# Side-chain changes in a minibinder against a Christensenella transcriptional regulator

The target was a transcriptional regulator from Christensenella, or possibly one domain of it.

Target sequence: MQTKYKIDRDTRTLILKYIRKYDEYRKWYECERDRILYPSPKQADGMPGSGKLSDPTLSSAERLEFLEKEHKSRVIRAIDQARHMIGTDIDQTLEQEETLRRCIWLSCLNAREYPFEAFDGLIFVSRRQFYRYKNQFMNDIKYLLGL

Starting binder sequence: SRERLKRQLRYFIAMLSGADAEYVNAEDVRAIFIQMLSQVGITVDPDSLKTLEEIKRSAEEVLESLD

Predicted starting complex, target first:
Amino acid sequence: MQTKYKIDRDTRTLILKYIRKYDEYRKWYECERDRILYPSPKQADGMPGSGKLSDPTLSSAERLEFLEKEHKSRVIRAIDQARHMIGTDIDQTLEQEETLRRCIWLSCLNAREYPFEAFDGLIFVSRRQFYRYKNQFMNDIKYLLGL
Amino acid sequence: SRERLKRQLRYFIAMLSGADAEYVNAEDVRAIFIQMLSQVGITVDPDSLKTLEEIKRSAEEVLESLD
């Protein structure tokens, strides 16, 4: 049964779009987290004079929980988890695993999806294994996001 | 081999050119570039490779020296 490794064209395009927006989404996430931890003075619950009688419905801890449920946050986590799974079944050094992850990542980031030949000699997998790992990476993202 | 490195450098230079560079960040490219060069004994100062343009120029210089 090979259906879970076959991604239709539209879903694949969406996954690649998320990968290419990952750095933008990370930046957004860090900004939102900072707003929760360091709110503006008008929303600060500890401001003198406003005191504990001001009644915000959510604490910072509750807001962080909601942040983690945001769509962009789910995309970041799915990509992070899928990236860390790349090459974990190879009996190789951590450096070799990290290099494979980076090469697959760069291959996905480029609009033309640069081929194995761009990275040959840096990674200790065959051309067939490279594309197997790349396809598995995208399938893991698909699964984790329910696409 | 020397021919493999030349092929890899051509891909890296293309990746760093025009619209192909839109989604690429310098940190990932620099790490791979340094790793690629170290396998053939070429060392570059990481502090000279802060931007994509600097990495591209360094890649072009190395490629030219291999011809």

All structures and binding outcomes described here were predicted by computer, and none was measured.

1. The first candidate, p.Met15Ile, had lower predicted affinity than the starting design, which remained the reference. In the binder's first helix, Met15 had rested against target Tyr114 and hydrogen-bonded to it through the backbone. Isoleucine touched target Asn110 and Tyr114 but lost that bond, perhaps because its branched side chain shifted the local fit.

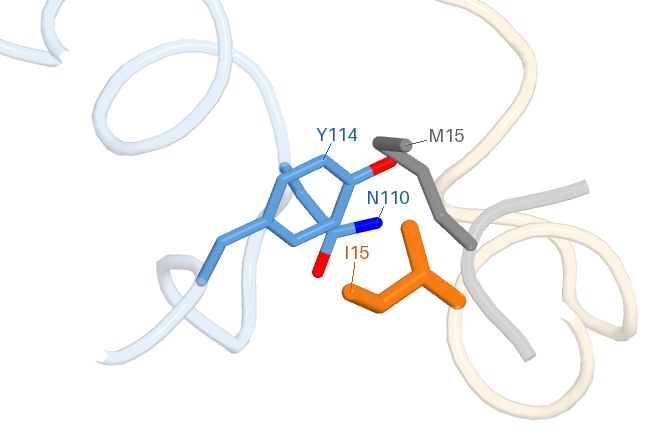
The p.Met15Ile site, with the old side chain in gray, the new one in orange, and target Asn110 and Tyr114 in blue. These views use one predicted model apiece and draw its polar contacts as dashes; only those that persist from model to model count as bonds in the text.

2. With p.Ala31Leu, predicted affinity was essentially unchanged, and the reference stayed. Like alanine, leucine in the binder's third helix lay against target Arg102. Binder Asp20 gained contact with target Ala111, possibly offsetting the hydrogen bonds lost from binder Asn25 to target Asp23 and from binder Asp28 to target Trp105.

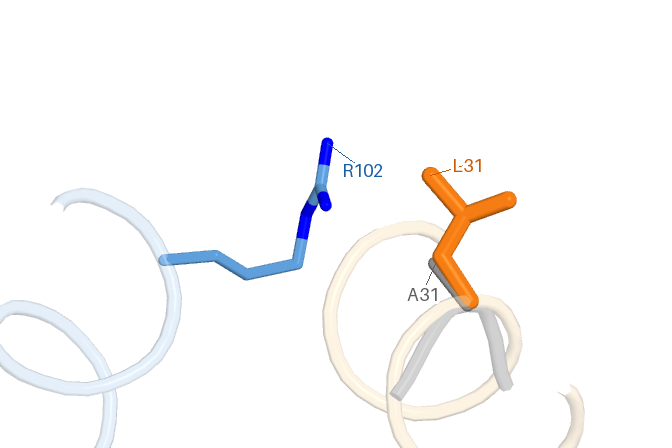
The p.Ala31Leu change beside target Arg102.

3. Predicted affinity was higher with p.Gln8Asn, and this candidate became the reference. Gln8, in the binder's first helix, had hydrogen-bonded to the backbone of target Asp120. Asparagine kept that bond and added one to the backbone of target Ala118, suggesting that the shorter amide suited this stretch better. Binder Ala14 also settled against target Tyr114.

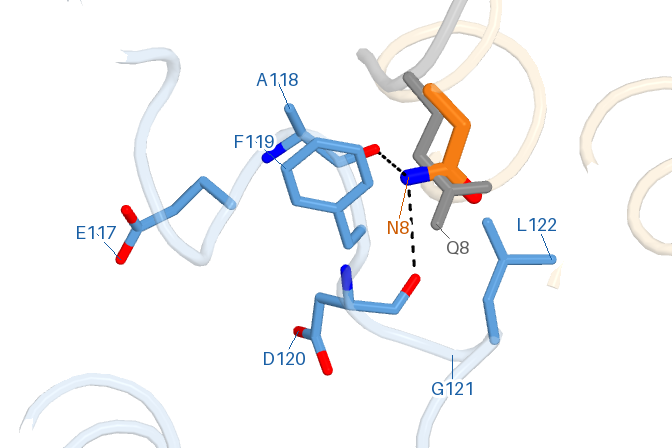
The p.Gln8Asn site with target residues Glu117 through Leu122.

4. The change p.Ile32Thr left predicted affinity about level and was not kept. In the binder's third helix, Ile32 had touched target Arg102 and Leu106, whereas the smaller threonine retained only Leu106. Binder Asp28 and Gln35 picked up contacts with target Arg102, which may have compensated, although Asp28 lost its bond to target Trp105.

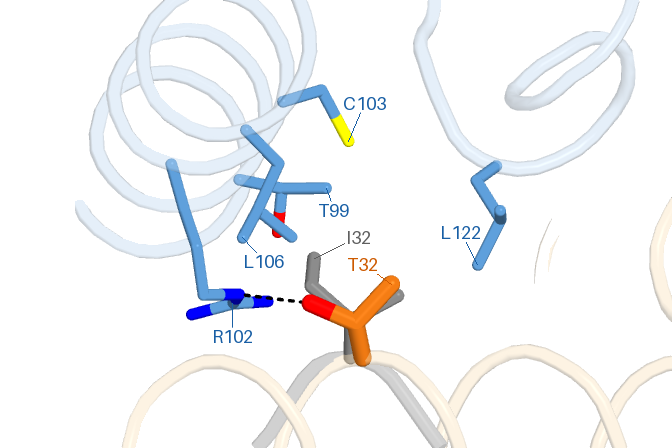
The p.Ile32Thr change near target Arg102, Leu106 and Leu122.

5. Combining p.Val24Glu + p.Met36Tyr gave lower predicted affinity, so neither was retained. Binder loop residue Val24 had grazed target Leu106 and Leu109, while glutamate formed a salt bridge with target Lys27. In the third helix, binder Tyr36 kept methionine's contact with target Leu122 and hydrogen-bonded to the target Ala118 backbone. Binder Asn8 lost its own bond there, hinting at competition, but neither change was tested alone.

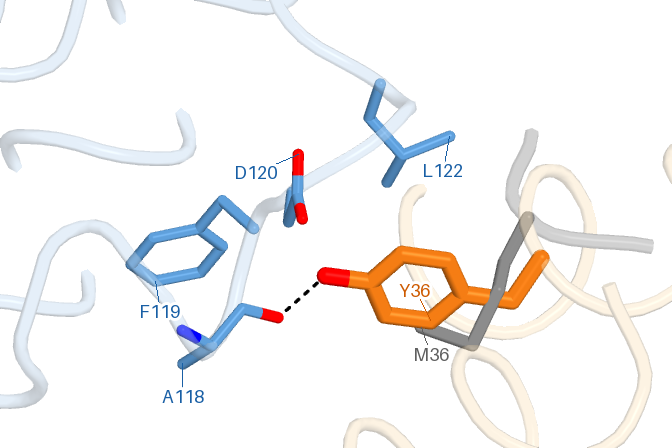
The p.Met36Tyr site with target Ala118, Phe119, Asp120 and Leu122.

6. For p.Ala14Asp, predicted affinity was lower, and the reference held. Ala14, in the binder's first helix, had packed against target Tyr114 and made a backbone hydrogen bond to it. Aspartate bonded to that tyrosine and formed a salt bridge with target Arg112. However, binder Asp20 lost its bond to the tyrosine and binder Met15 left target Phe119, losses that may have outweighed the new charge pair.

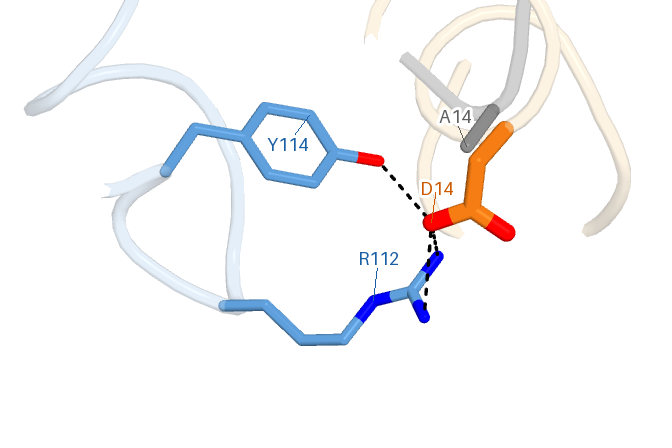
The p.Ala14Asp change beside target Arg112 and Tyr114.

7. The p.Ile32Asp candidate came out lower in predicted affinity and was dropped. The binder adopted a different pose, with its Asp32 touching and hydrogen-bonding to target Tyr143 in place of isoleucine's contacts with target Arg102 and Leu106. Since threonine had been tolerated, the likely difficulty was burying a full charge beside the target's leucine.

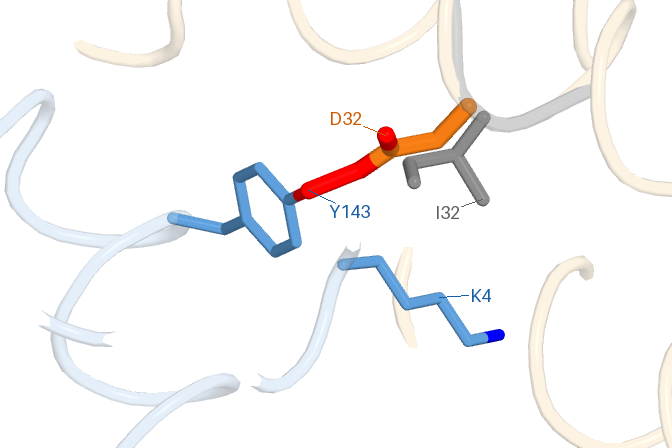
The p.Ile32Asp site with target Lys4 and Tyr143, the old binder overlaid on the new pose.

8. Introducing p.Gln35Leu made little difference to predicted affinity, and glutamine stayed. Gln35, in the binder's third helix, had only brushed target Glu95, Thr99 and Leu122. Leucine sat more firmly against the latter two, but this extra nonpolar contact brought no evident benefit.

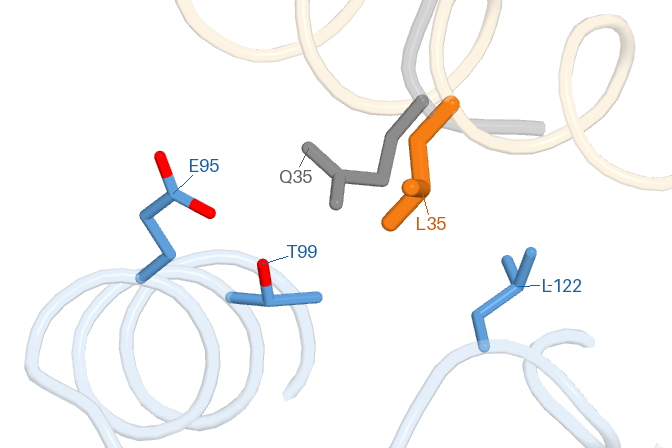
The p.Gln35Leu change among target Glu95, Thr99 and Leu122.

9. Lower predicted affinity followed p.Asp28Trp, which was discarded. Asp28, in the binder's third helix, had hydrogen-bonded to target Trp105, whereas tryptophan spread across target Arg83, Arg102 and Trp105. Meanwhile, binder Asp20 lost its salt bridge to target Arg112 and its hydrogen bond to target Tyr114. The bulky ring may have gained packing at the expense of polar contacts elsewhere.

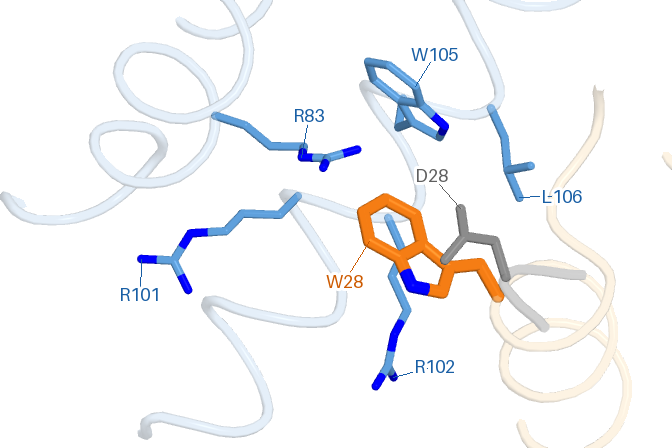
The p.Asp28Trp site with target residues including Arg83, Arg102 and Trp105.

10. The pair p.Arg30Ala + p.Gln35Leu lowered predicted affinity and was not adopted. In the binder's third helix, position 30 had no persistent target contact before or after, while Leu35 lay against target Thr99. Binder Val24 gained contact with target Leu109, and binder Gln39 lost target Leu122. Because p.Gln35Leu alone had been neutral, the cost probably came from removing binder Arg30 or from the combination.

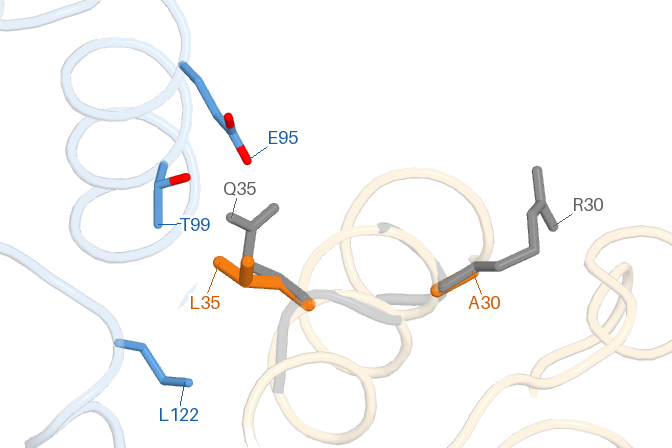
The p.Arg30Ala + p.Gln35Leu changes with target Glu95, Thr99 and Leu122.

11. With p.Asp20Arg + p.Asp28Trp, predicted affinity was lower than for the reference, which stood. Asp20, in the binder's second helix, had formed a salt bridge with target Arg112 and a hydrogen bond with target Tyr114. The oppositely charged arginine merely skimmed target Asn110. Binder Trp28 again covered target Arg83, Arg102 and Trp105, and since it was unfavorable alone, the charge reversal's share was unclear.

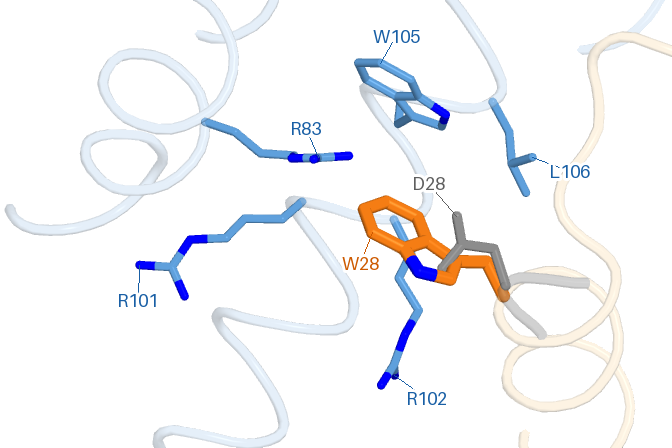
The p.Asp28Trp change in this pair, near target Arg83, Arg102 and Trp105.

12. The candidate carrying p.Gly18Ser showed higher predicted affinity and became the reference. Binder loop residue Gly18 had made no lasting target contact, while serine hydrogen-bonded to target Asn110. Binder Met15 and Val24 gained packing against target Asn110 and Leu109 respectively, and binder Asp20 switched its salt bridge from target Arg112 to target Arg20. This rearrangement apparently outweighed the packing lost between binder Ala14 and target Tyr114, and between binder Met15 and target Phe119.

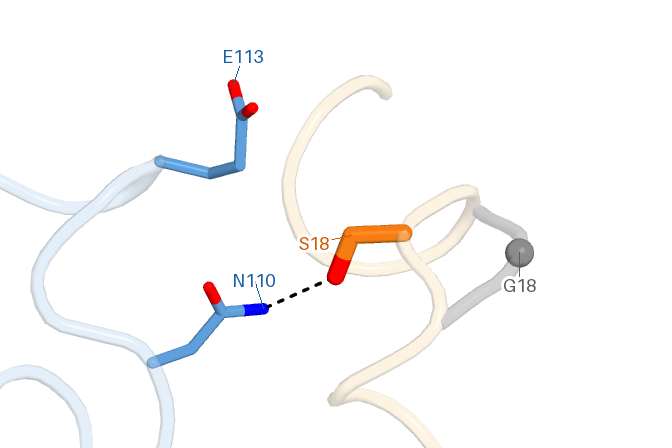
The p.Gly18Ser site with target Asn110 and Glu113, the old binder overlaid on the new pose.

13. Predicted affinity held roughly steady with p.Asn25Ser, which was not carried forward. Binder loop residue Asn25 had hydrogen-bonded to target Asp23, which the shorter serine scarcely reached. That bond therefore seemed dispensable.

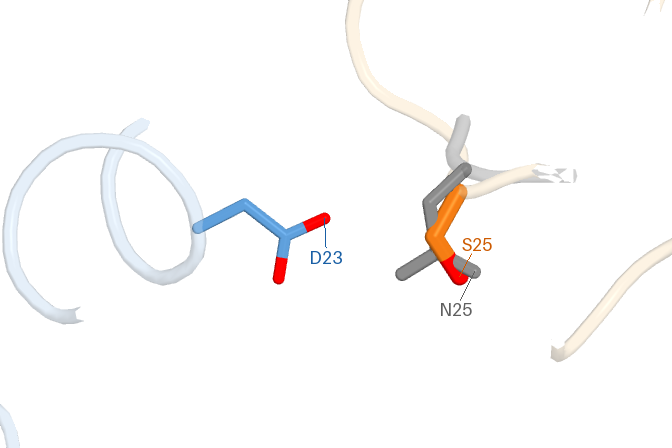
The p.Asn25Ser change beside target Asp23.

14. After p.Glu54Asp, predicted affinity was much the same, and the reference was kept. Neither acidic side chain in the binder's fourth helix engaged the target consistently, in keeping with a position outside the interface.

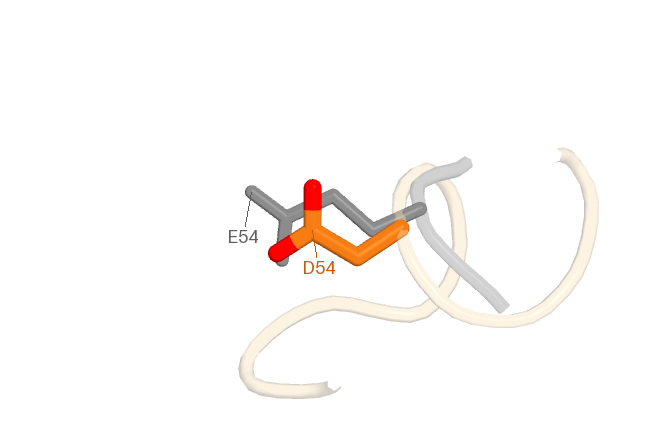
The p.Glu54Asp site, with no target residue near enough to draw.

15. Together, p.Ala31Val + p.Ile42Gly gave higher predicted affinity, and both entered the reference. In the binder's third helix, Val31 rested on target Arg102 as alanine had, while binder loop position 42 made no stable target contact in either form. The contacts did not explain the gain, and neither change could be credited separately.

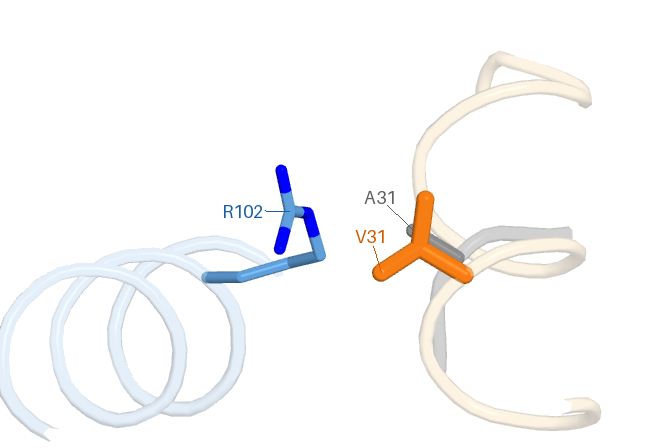
The p.Ala31Val change beside target Arg102.

16. On this reference, p.Ala14Asp produced far lower predicted affinity and was rejected. Binder Ala14 had only lightly touched target Glu113, and aspartate again paired with target Arg112 and hydrogen-bonded to target Tyr114. Binder Met15 traded target Asn110 for Leu106 and a backbone bond to Tyr114. Salt bridges disappeared between binder Arg4 and target Asp120, and between binder Asp20 and target Arg20. The local attraction may have pulled the binder away from more useful contacts.

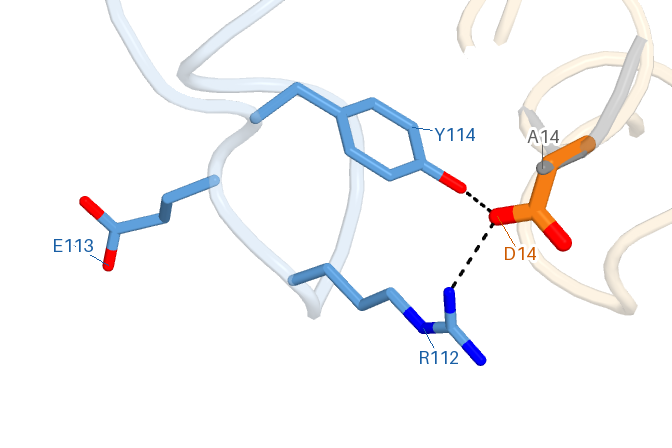
The p.Ala14Asp site with target Arg112, Glu113 and Tyr114.

17. For p.Ala14Asp + p.Gln35Leu, predicted affinity was lower, leaving the reference in place. Binder Asp14 again engaged target Arg112 and Tyr114, and binder Asp20 again lost its salt bridge to target Arg20. Binder position 35 exchanged a hydrogen bond to target Thr99 for packing against target Leu122. The drop was smaller than with p.Ala14Asp alone, so leucine may have softened that change's effect.

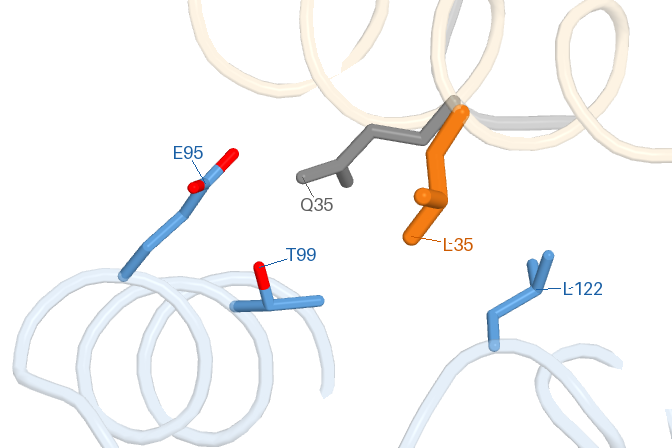
The p.Gln35Leu change in this pair, with target Glu95, Thr99 and Leu122.

The best design overall was candidate 15, carrying p.Gln8Asn + p.Gly18Ser + p.Ala31Val + p.Ile42Gly. Its predicted affinity was far higher than the starting design's, and its interface was modelled with confidence.

Final binder sequence: SRERLKRNLRYFIAMLSSADAEYVNAEDVRVIFIQMLSQVGGTVDPDSLKTLEEIKRSAEEVLESLD

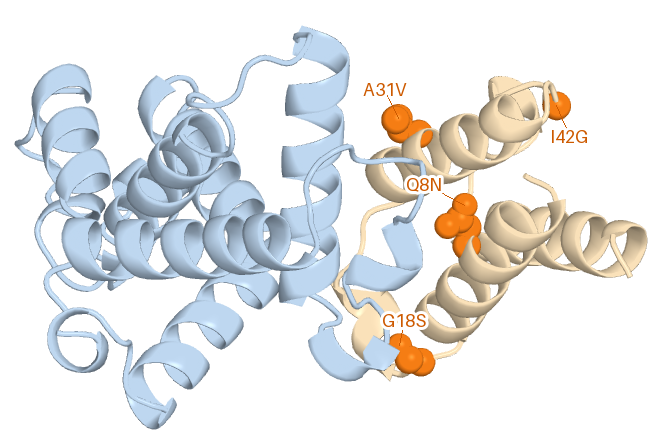
The final complex, with the target in pale blue, the binder in pale orange, and side chains that differ from the start as orange spheres.

The predictions favored a binder whose first helix followed the target from Asn110 to Gly121. Binder Arg4 and Arg7 supplied positive charge for target Asp120, and the short amide of binder Asn8 bonded to the target backbone at Ala118 and Asp120. The binder's aromatic Tyr11 and flexible Met15 packed around target Tyr114. Serine was preferred to glycine at binder position 18, although its bond to target Asn110 was not among the final contacts. Binder Asp20 and Tyr23 offered target Arg20 a negative charge and a ring.

In the binder's third helix, the favored arrangement placed acidic Asp28 and nonpolar Val31 and Ile32 around target Arg102, with binder Met36 and Gln39 against target Leu122. The binder's Val31 was favored only as tested, alongside Gly42. Threonine at binder position 32, leucine at 35 and serine at 25 were each tolerated.

The predictions argued against aspartate at binder positions 14 or 32, isoleucine at 15 and tryptophan at 28. A new salt bridge or broader packing was no guarantee of higher predicted affinity, particularly when established polar contacts were lost elsewhere.